Designing a minibinder against an anti-anti-sigma factor

The target is an anti-anti-sigma factor from Amycolatopsis xylanica, and its partner here is a minibinder of 93 residues.

Target sequence: MDFTMTKTEQAGIEVLTVIGDIDALSVTEFAEIVSAAVESTCDRPVKAFVLDMNSVSFCSVGGLDVLLTAQRKARSAGVHMAVTAGTPVMDRVLTLADPARTVAAYSDREHAVRQCALTTSMV

Starting binder sequence: GRRVRYSVRVNIGDDPPILLTATFDEDDEDEDPEFEIVLPARGIELRLNPRGEILEPSVRKGERLDDALMAYLLGLHELYVDDVDRYRRYLRQ

Folding the sequences together gives this model.
Amino acid sequence: MDFTMTKTEQAGIEVLTVIGDIDALSVTEFAEIVSAAVESTCDRPVKAFVLDMNSVSFCSVGGLDVLLTAQRKARSAGVHMAVTAGTPVMDRVLTLADPARTVAAYSDREHAVRQCALTTSMV
Amino acid sequence: GRRVRYSVRVNIGDDPPILLTATFDEDDEDEDPEFEIVLPARGIELRLNPRGEILEPSVRKGERLDDALMAYLLGLHELYVDDVDRYRRYLRQ
Repeated sequence: MDFTMTKTEQAGIEVLTVIGDIDALSVTEFAEIVSAAVESTCDRPVKAFVLDMNSVSFCSVGGLDVLLTAQRKARSAGVHMAVTAGTPVMDRVLTLADPARTVAAYSDREHAVRQCALTTSMV
Repeated sequence: GRRVRYSVRVNIGDDPPILLTATFDEDDEDEDPEFEIVLPARGIELRLNPRGEILEPSVRKGERLDDALMAYLLGLHELYVDDVDRYRRYLRQ
């Protein structure tokens, strides 16, 4: 397993921090973890979480697909998923893949948490 | 050696996914993989070298590969080449 995931809470928002590599060997586990986070958050009072990938050193095309798939799942479930970009290449490709900016991507964890709090406090 | 086919799908809305494929000989370290990108919904198939040069484009009549789509596909390809390099090193261990 080329990555670890830890779960913390910041300002009432759950933060999943991913450290390491998401490649052909680890991407299935990554997909399971992210999918479970969406499902878990769907059952919580605050319908938002942050996926902090700023400590991810390599993220494959498969990892990109996990993020895009998870965003669709989150939207369908009324969950706001905010992501910090893990690598410059991933940030560039994510921006190109999502010109409408449907994936909420931020440069750092603090901004992502702040936006999640703002989004969930509306109504 | 054995020919390996490594593939990754990238989902886009409700359309059939983008398929990225690399084909290579497991034992030939000097061979460049054969890279292919397929967009079934658009009838686009591209064969590329590792540098992102398009070798054999195939576009369904009436479709076109605009600059924005091209930039996106080349970005995916760049990330995919690194993914394939990493996967090939794993197979040789």

The site on the target combines loops and helices. The loops supply the acidic D21 and D23, the nonpolar A24, L25 and F58, and the neighboring C59 and S60. One helical stretch runs from V61 and G62 through D65 and L68 to R72. Another presents R92, V93, L96 and A97, with P99 just beyond. Nothing here is measured in a laboratory: all structures are computed, and each effect is judged from the modelled interface.

The starting binder meets this surface with a strand, a loop and a helix. Its strand residues Y6 and V8 rest against target A24 and V61, and its loop residue N11 hydrogen-bonds to target D65. Its helix stretches from Y72, beside target L96 and A97, to Y90, beside target L25. Each trial is compared with the working design, the best one so far, which at first is this starting binder.

The first trial makes two replacements in the helix, Y80->F/D83->Y, and predicted binding is greatly reduced. In the starting design, binder Y80 lies against target V61 and binder D83 against target S60. One replacement removes a hydroxyl group, while the other trades a small acid for a large aromatic ring. The variant cannot be placed reliably on the target, so there are no new contacts to interpret, and this trial cannot apportion the loss between the two.

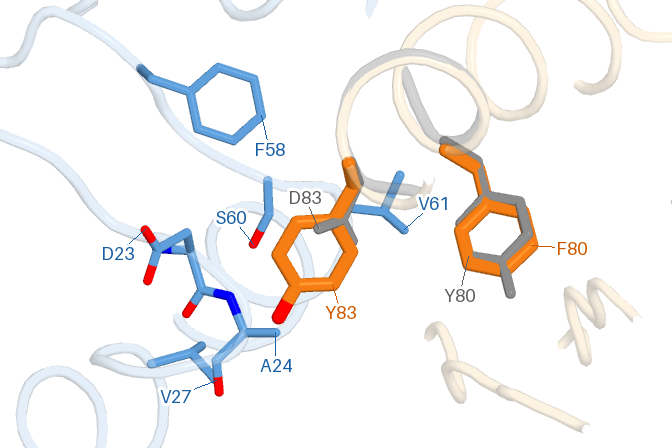
Y80->F/D83->Y laid onto the earlier design's pose near target A24, F58, S60 and V61, with old side chains in gray, new ones in orange and target residues in blue. Here and below, any dashes link polar atoms that lie close in one sampled model; the discussion ignores those that don't recur across predictions.

Trial 2, Y72->W, is expected to enhance affinity. The binder's tyrosine lies against target L96 and A97. Tryptophan keeps both contacts, reaches target V93 and forms a hydrogen bond to its backbone. The broader ring probably covers this nonpolar patch more fully, and it carries an NH group able to donate a hydrogen bond. Elsewhere, binder I12 meets target R101 and binder L79 meets target L64, while binder Y6 leaves target A24. W72 enters the working design.

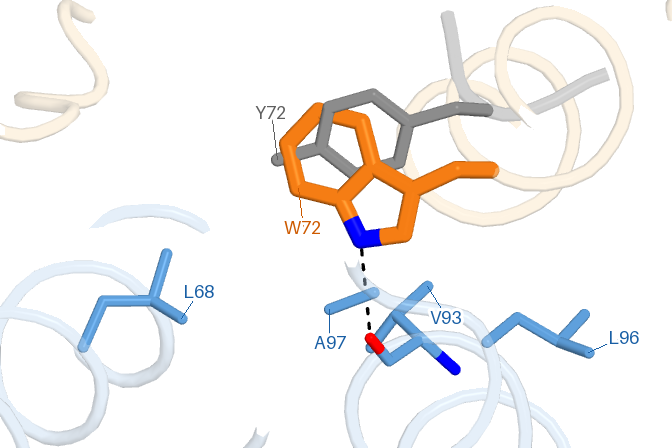
Y72->W beside target L68, V93, L96 and A97.

With L79->A in trial 3, the binder is predicted to bind worse. This helix leucine nestles among target S60, V61, L64, V89 and M90, whereas alanine only grazes V61. Shortening the side chain plausibly leaves a gap in the middle of the interface. Other contacts shift too, including the loss of the bond from binder W72 to the target V93 backbone. Leucine stays.

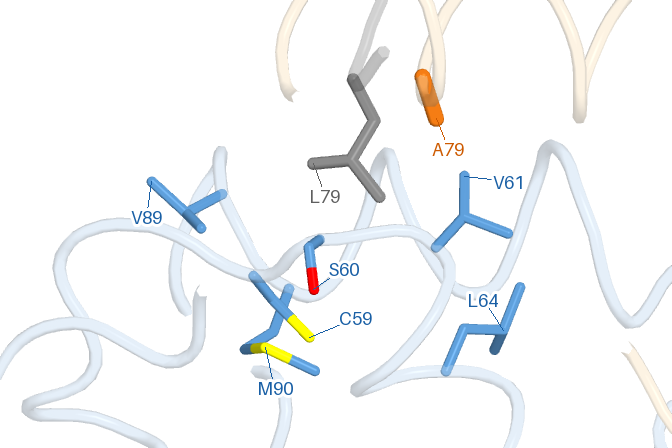
L79->A among target S60, V61, L64, V89 and M90.

Trial 4 tests D83->Y alone, and predicted binding is essentially unchanged. Where the binder's aspartate touches target S60, tyrosine spreads over D23, A24, F58, S60, V61 and G62. The wider contact brings no net gain, perhaps because binder I12 and G13 lose their contacts with target R101 and R72. Tolerance of tyrosine here casts suspicion on Y80->F in the first trial, but the backgrounds differ and that replacement is not tested alone. The working design keeps D83.

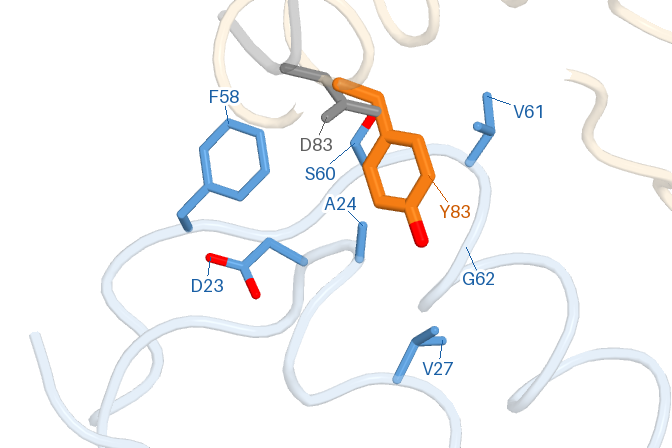
D83->Y near target D23, A24, F58, S60, V61 and G62.

In trial 5, R86->F is expected to reduce affinity sharply. This helix arginine forms salt bridges with target D21 and D23 and lies against target F58. Phenylalanine touches D23 and L25 but has no charge to offer the acids. The likely lesson is that this part of the target needs a positive partner, for which nonpolar bulk is a poor substitute. R86 is retained.

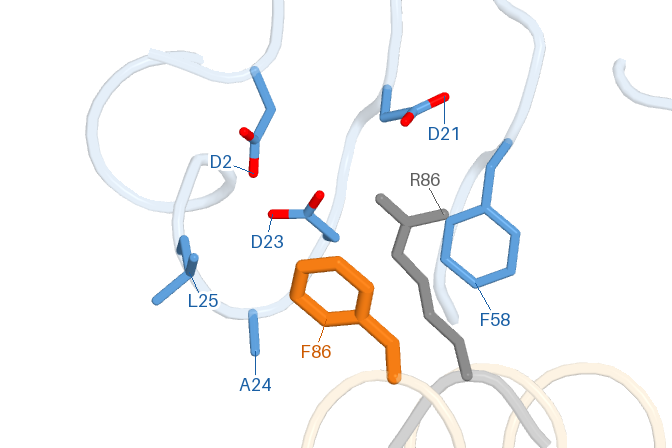
R86->F near target D21, D23, L25 and F58.

Trial 6 introduces D83->K, and predicted binding is greatly reduced. The binder's aspartate sits against target S60, but the lysine variant yields no dependable model of the complex. Size alone is an unlikely cause, since tyrosine is tolerated. A positive charge one helical turn from binder R86 might disturb the local arrangement, though no contacts are available to confirm this. The replacement is discarded.

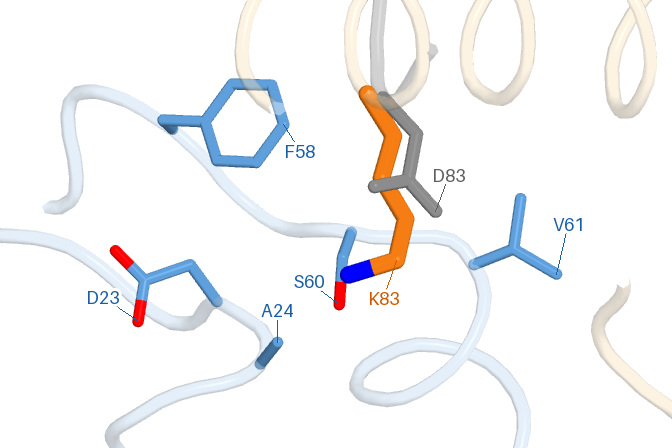
D83->K laid onto the earlier design's pose near target D23, A24, F58, S60 and V61.

After R9->H in trial 7, predicted binding is improved. Arginine and histidine at this strand position both make only glancing contact with target D65, so direct contacts do not explain the gain. The model shifts elsewhere: binder Y6 and Y87 now meet target A24, while binder I12 leaves target R101 and the bonds from binder G13 to target R72 and from binder W72 to target V93 disappear. The effect may be indirect, through the way the strand sits. H9 joins W72 in the working design.

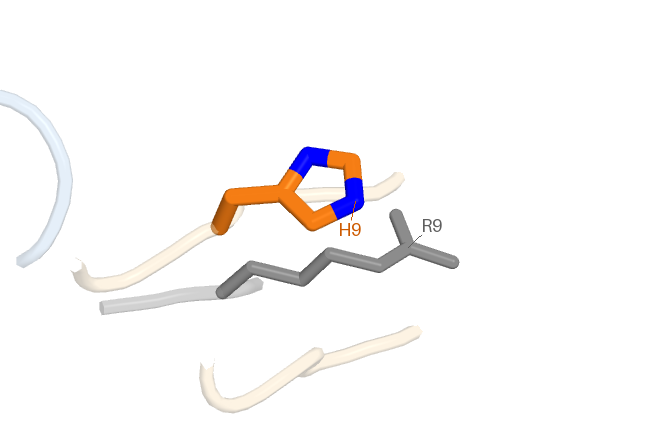
R9->H, with no target residue close enough to be drawn.

Trial 8, Y90->H, leaves predicted binding about the same. Both rings rest against target L25 from the far end of the binder's helix. This contact apparently does not require the full size of tyrosine. With no clear gain, the working design keeps Y90.

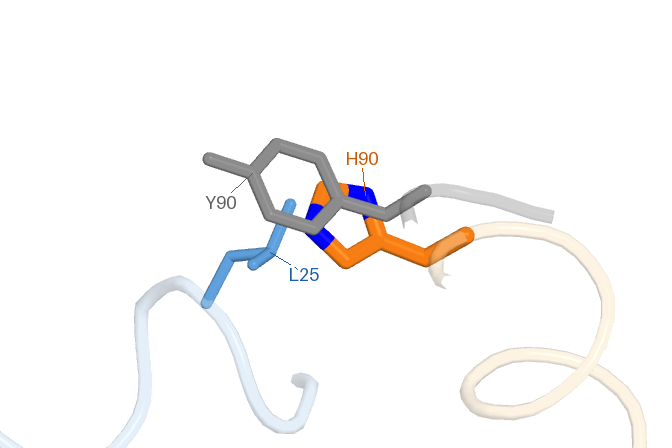
Y90->H beside target L25.

Trial 9 combines G13->P/L79->K, and the variant is predicted to bind far worse. In the current working design, binder G13 just brushes target R72, and binder L79 lies against target L96. No trustworthy arrangement emerges for the variant. Proline could restrict a loop that relies on glycine's flexibility, and lysine could bring a charge into largely nonpolar surroundings. Either or both may be responsible, and neither is kept.

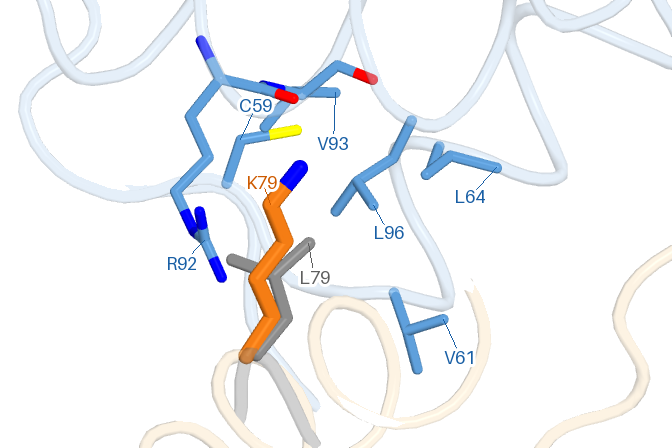
L79->K laid onto the earlier design's pose near target V61, L64, R92, V93 and L96.

For L79->H in trial 10, predicted binding is again greatly reduced. Leucine contacts target L96, but histidine appears beside target D23 and F58, because the whole binder adopts a different pose. The new contacts therefore describe another arrangement altogether. A rigid ring may fit poorly in the space that leucine occupies, and the replacement is dropped.

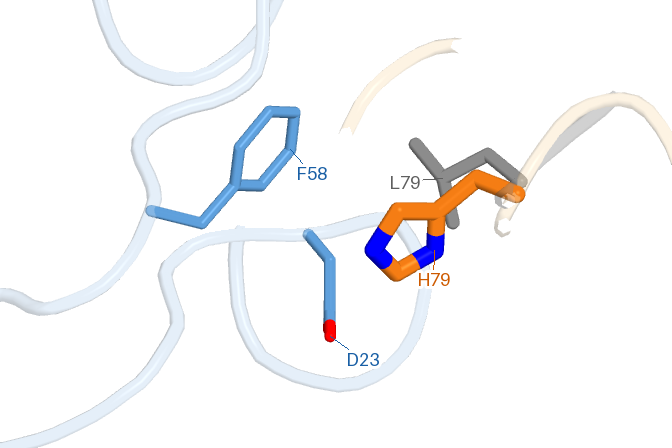
L79->H near target D23 and F58, with the old binder laid onto the new pose.

Trial 11 makes the replacement Y6->F, which is expected to reduce affinity severely. Either ring at this strand position touches target A24, and the only contact lost is between binder Y80 and target V61. These contacts hardly account for so large an effect. The tyrosine hydroxyl may help to organize the binder itself, but that is conjecture. Y6 remains.

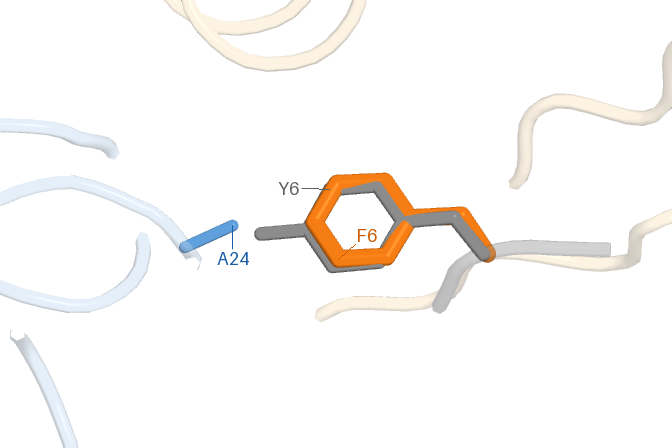
Y6->F beside target A24.

With V8->M/Y90->L in trial 12, the binder is predicted to bind worse. Binder V8 rests against target V61, whereas methionine gives up that contact and only skims target G62. Leucine at binder position 90 still meets target L25, and binder L20 and L76 gain contact with target V61. The loss of a compact, branched residue well suited to a strand is a plausible cause, but neither replacement is isolated. Both are set aside.

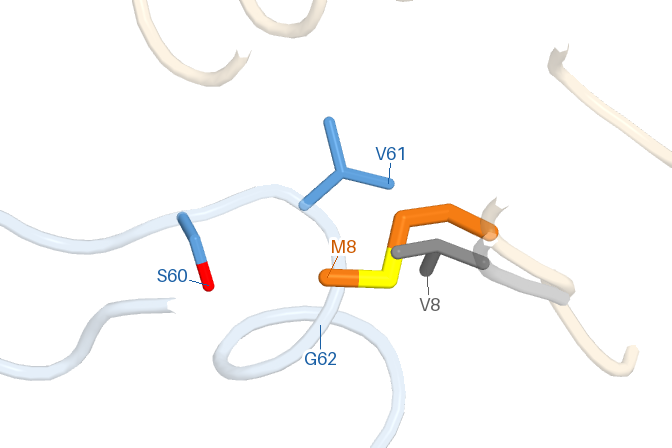
V8->M near target S60, V61 and G62.

In trial 13, N11->P greatly reduces predicted binding. The binder's loop asparagine bonds through its backbone to target D65 and R72, and through its side chain to D65. Proline still touches D65 but makes none of these hydrogen bonds. It has no backbone NH and constrains the chain, so it probably spoils the loop's polar attachment. A new backbone bond from binder G13 to target R72 does not make up the loss, and N11 stays.

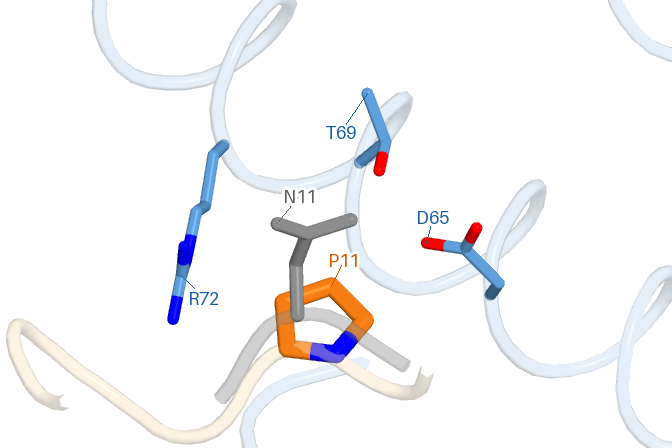
N11->P near target D65, T69 and R72.

Trial 14 pairs N11->Q/L79->N, and predicted binding is improved. Glutamine preserves the binder's backbone bonds to target D65 and R72, giving up the side-chain bond to D65 and leaning against R72. At binder position 79, leucine's contact with target L96 gives way to asparagine's contacts with F58, S60 and V61, including hydrogen bonds to the backbone of C59 and V61. A small amide may satisfy this stretch of target backbone in a way that alanine and histidine do not.

The neighboring contacts also change. Binder V10 gains target V61 and D65, and binder I12 gains target A97, while binder Y80 leaves V61 and binder R86 lies less closely against D21. The gain belongs to the pair, since neither replacement is tested alone, and both enter the working design.

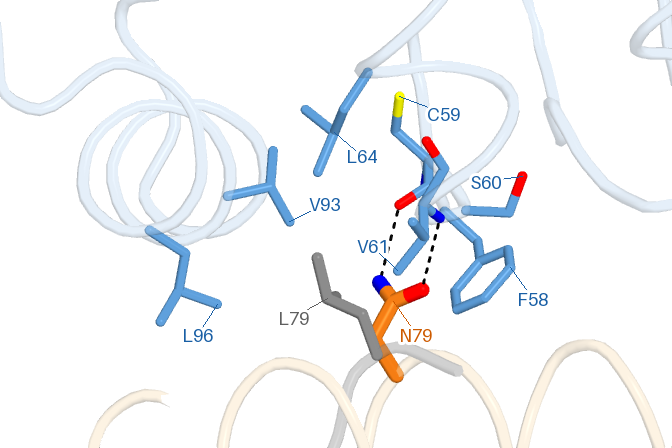
L79->N near target F58, C59, S60 and V61.

Trial 15, D83->L, is expected to reduce affinity greatly. In this working design, the binder's aspartate hydrogen-bonds to the backbone of target A24 and touches F58 and S60. Leucine cannot form that bond, and the model finds no convincing placement for the variant. Taken with the earlier tyrosine and lysine variants, this suggests a position that accepts some polar groups but is ill suited to a cation or a purely aliphatic side chain. D83 is kept.

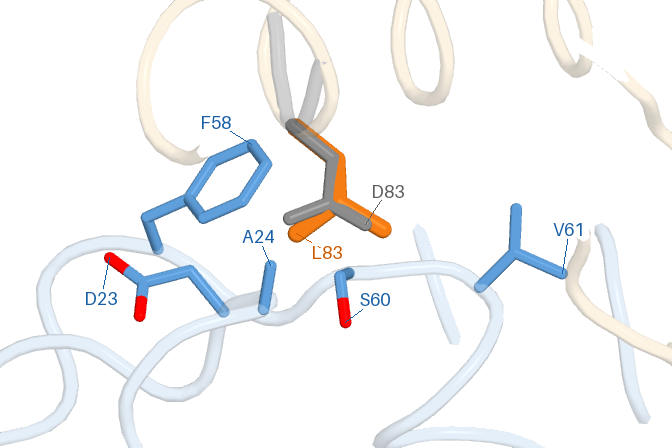
D83->L laid onto the earlier design's pose near target A24, F58 and S60.

After I12->V in trial 16, the binder is predicted to bind much worse. The loop isoleucine rests against target A97, which valine, shorter by one carbon, scarcely reaches. Binder V10 also loses its contact with target D65. The extra length probably helps to seat the loop and the adjoining strand, so I12 is retained.

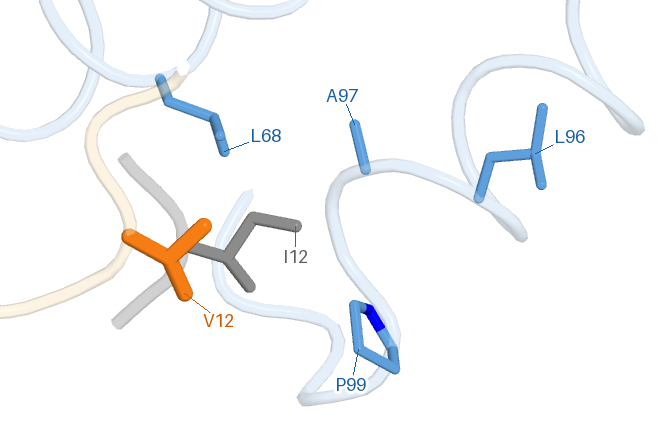
I12->V near target L68, L96, A97 and P99.

The best design overall is the one from trial 14, carrying R9->H/N11->Q/Y72->W/L79->N. It is predicted to bind far better than the starting binder, and its interface is modelled with confidence.

Final binder sequence: GRRVRYSVHVQIGDDPPILLTATFDEDDEDEDPEFEIVLPARGIELRLNPRGEILEPSVRKGERLDDALMAWLLGLHENYVDDVDRYRRYLRQ

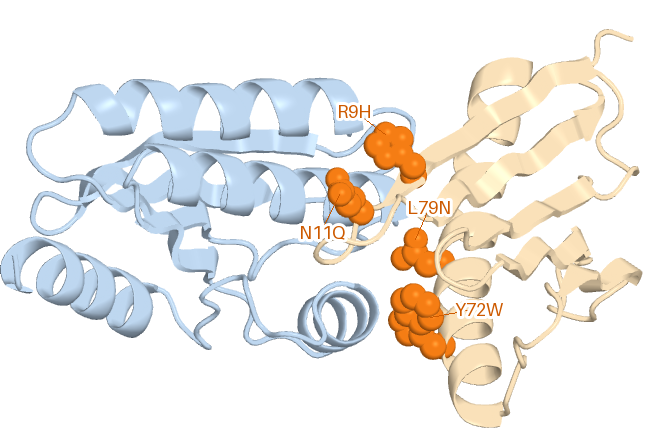
The whole final complex, with the target in pale blue, the binder in pale orange and side chains that differ from the start as orange spheres.

For this target, the predictions favor a binder that joins nonpolar fit with well-placed polar groups. On the binder's helix, they favor tryptophan at 72 by target L96, arginine at 86 for target D21 and D23, and aspartate at 83 by the target A24 backbone, with tyrosine tolerated there in an earlier design. Asparagine at 79, bonding to the backbone of target C59 and V61, is favored together with glutamine at 11, whose backbone engages target D65 and R72. In the binder's strand and loop, they favor isoleucine at 12 against target A97, tyrosine at 6, histidine at 9 and, less certainly, valine at 8 against target V61. Binder position 90 accepts tyrosine or histidine beside target L25.

The predictions disfavor alanine or histidine at binder position 79, lysine or leucine at 83, phenylalanine in place of R86, and proline at 11. They also warn against seemingly mild trimming, such as removing the hydroxyl of binder Y6 or a single carbon from binder I12.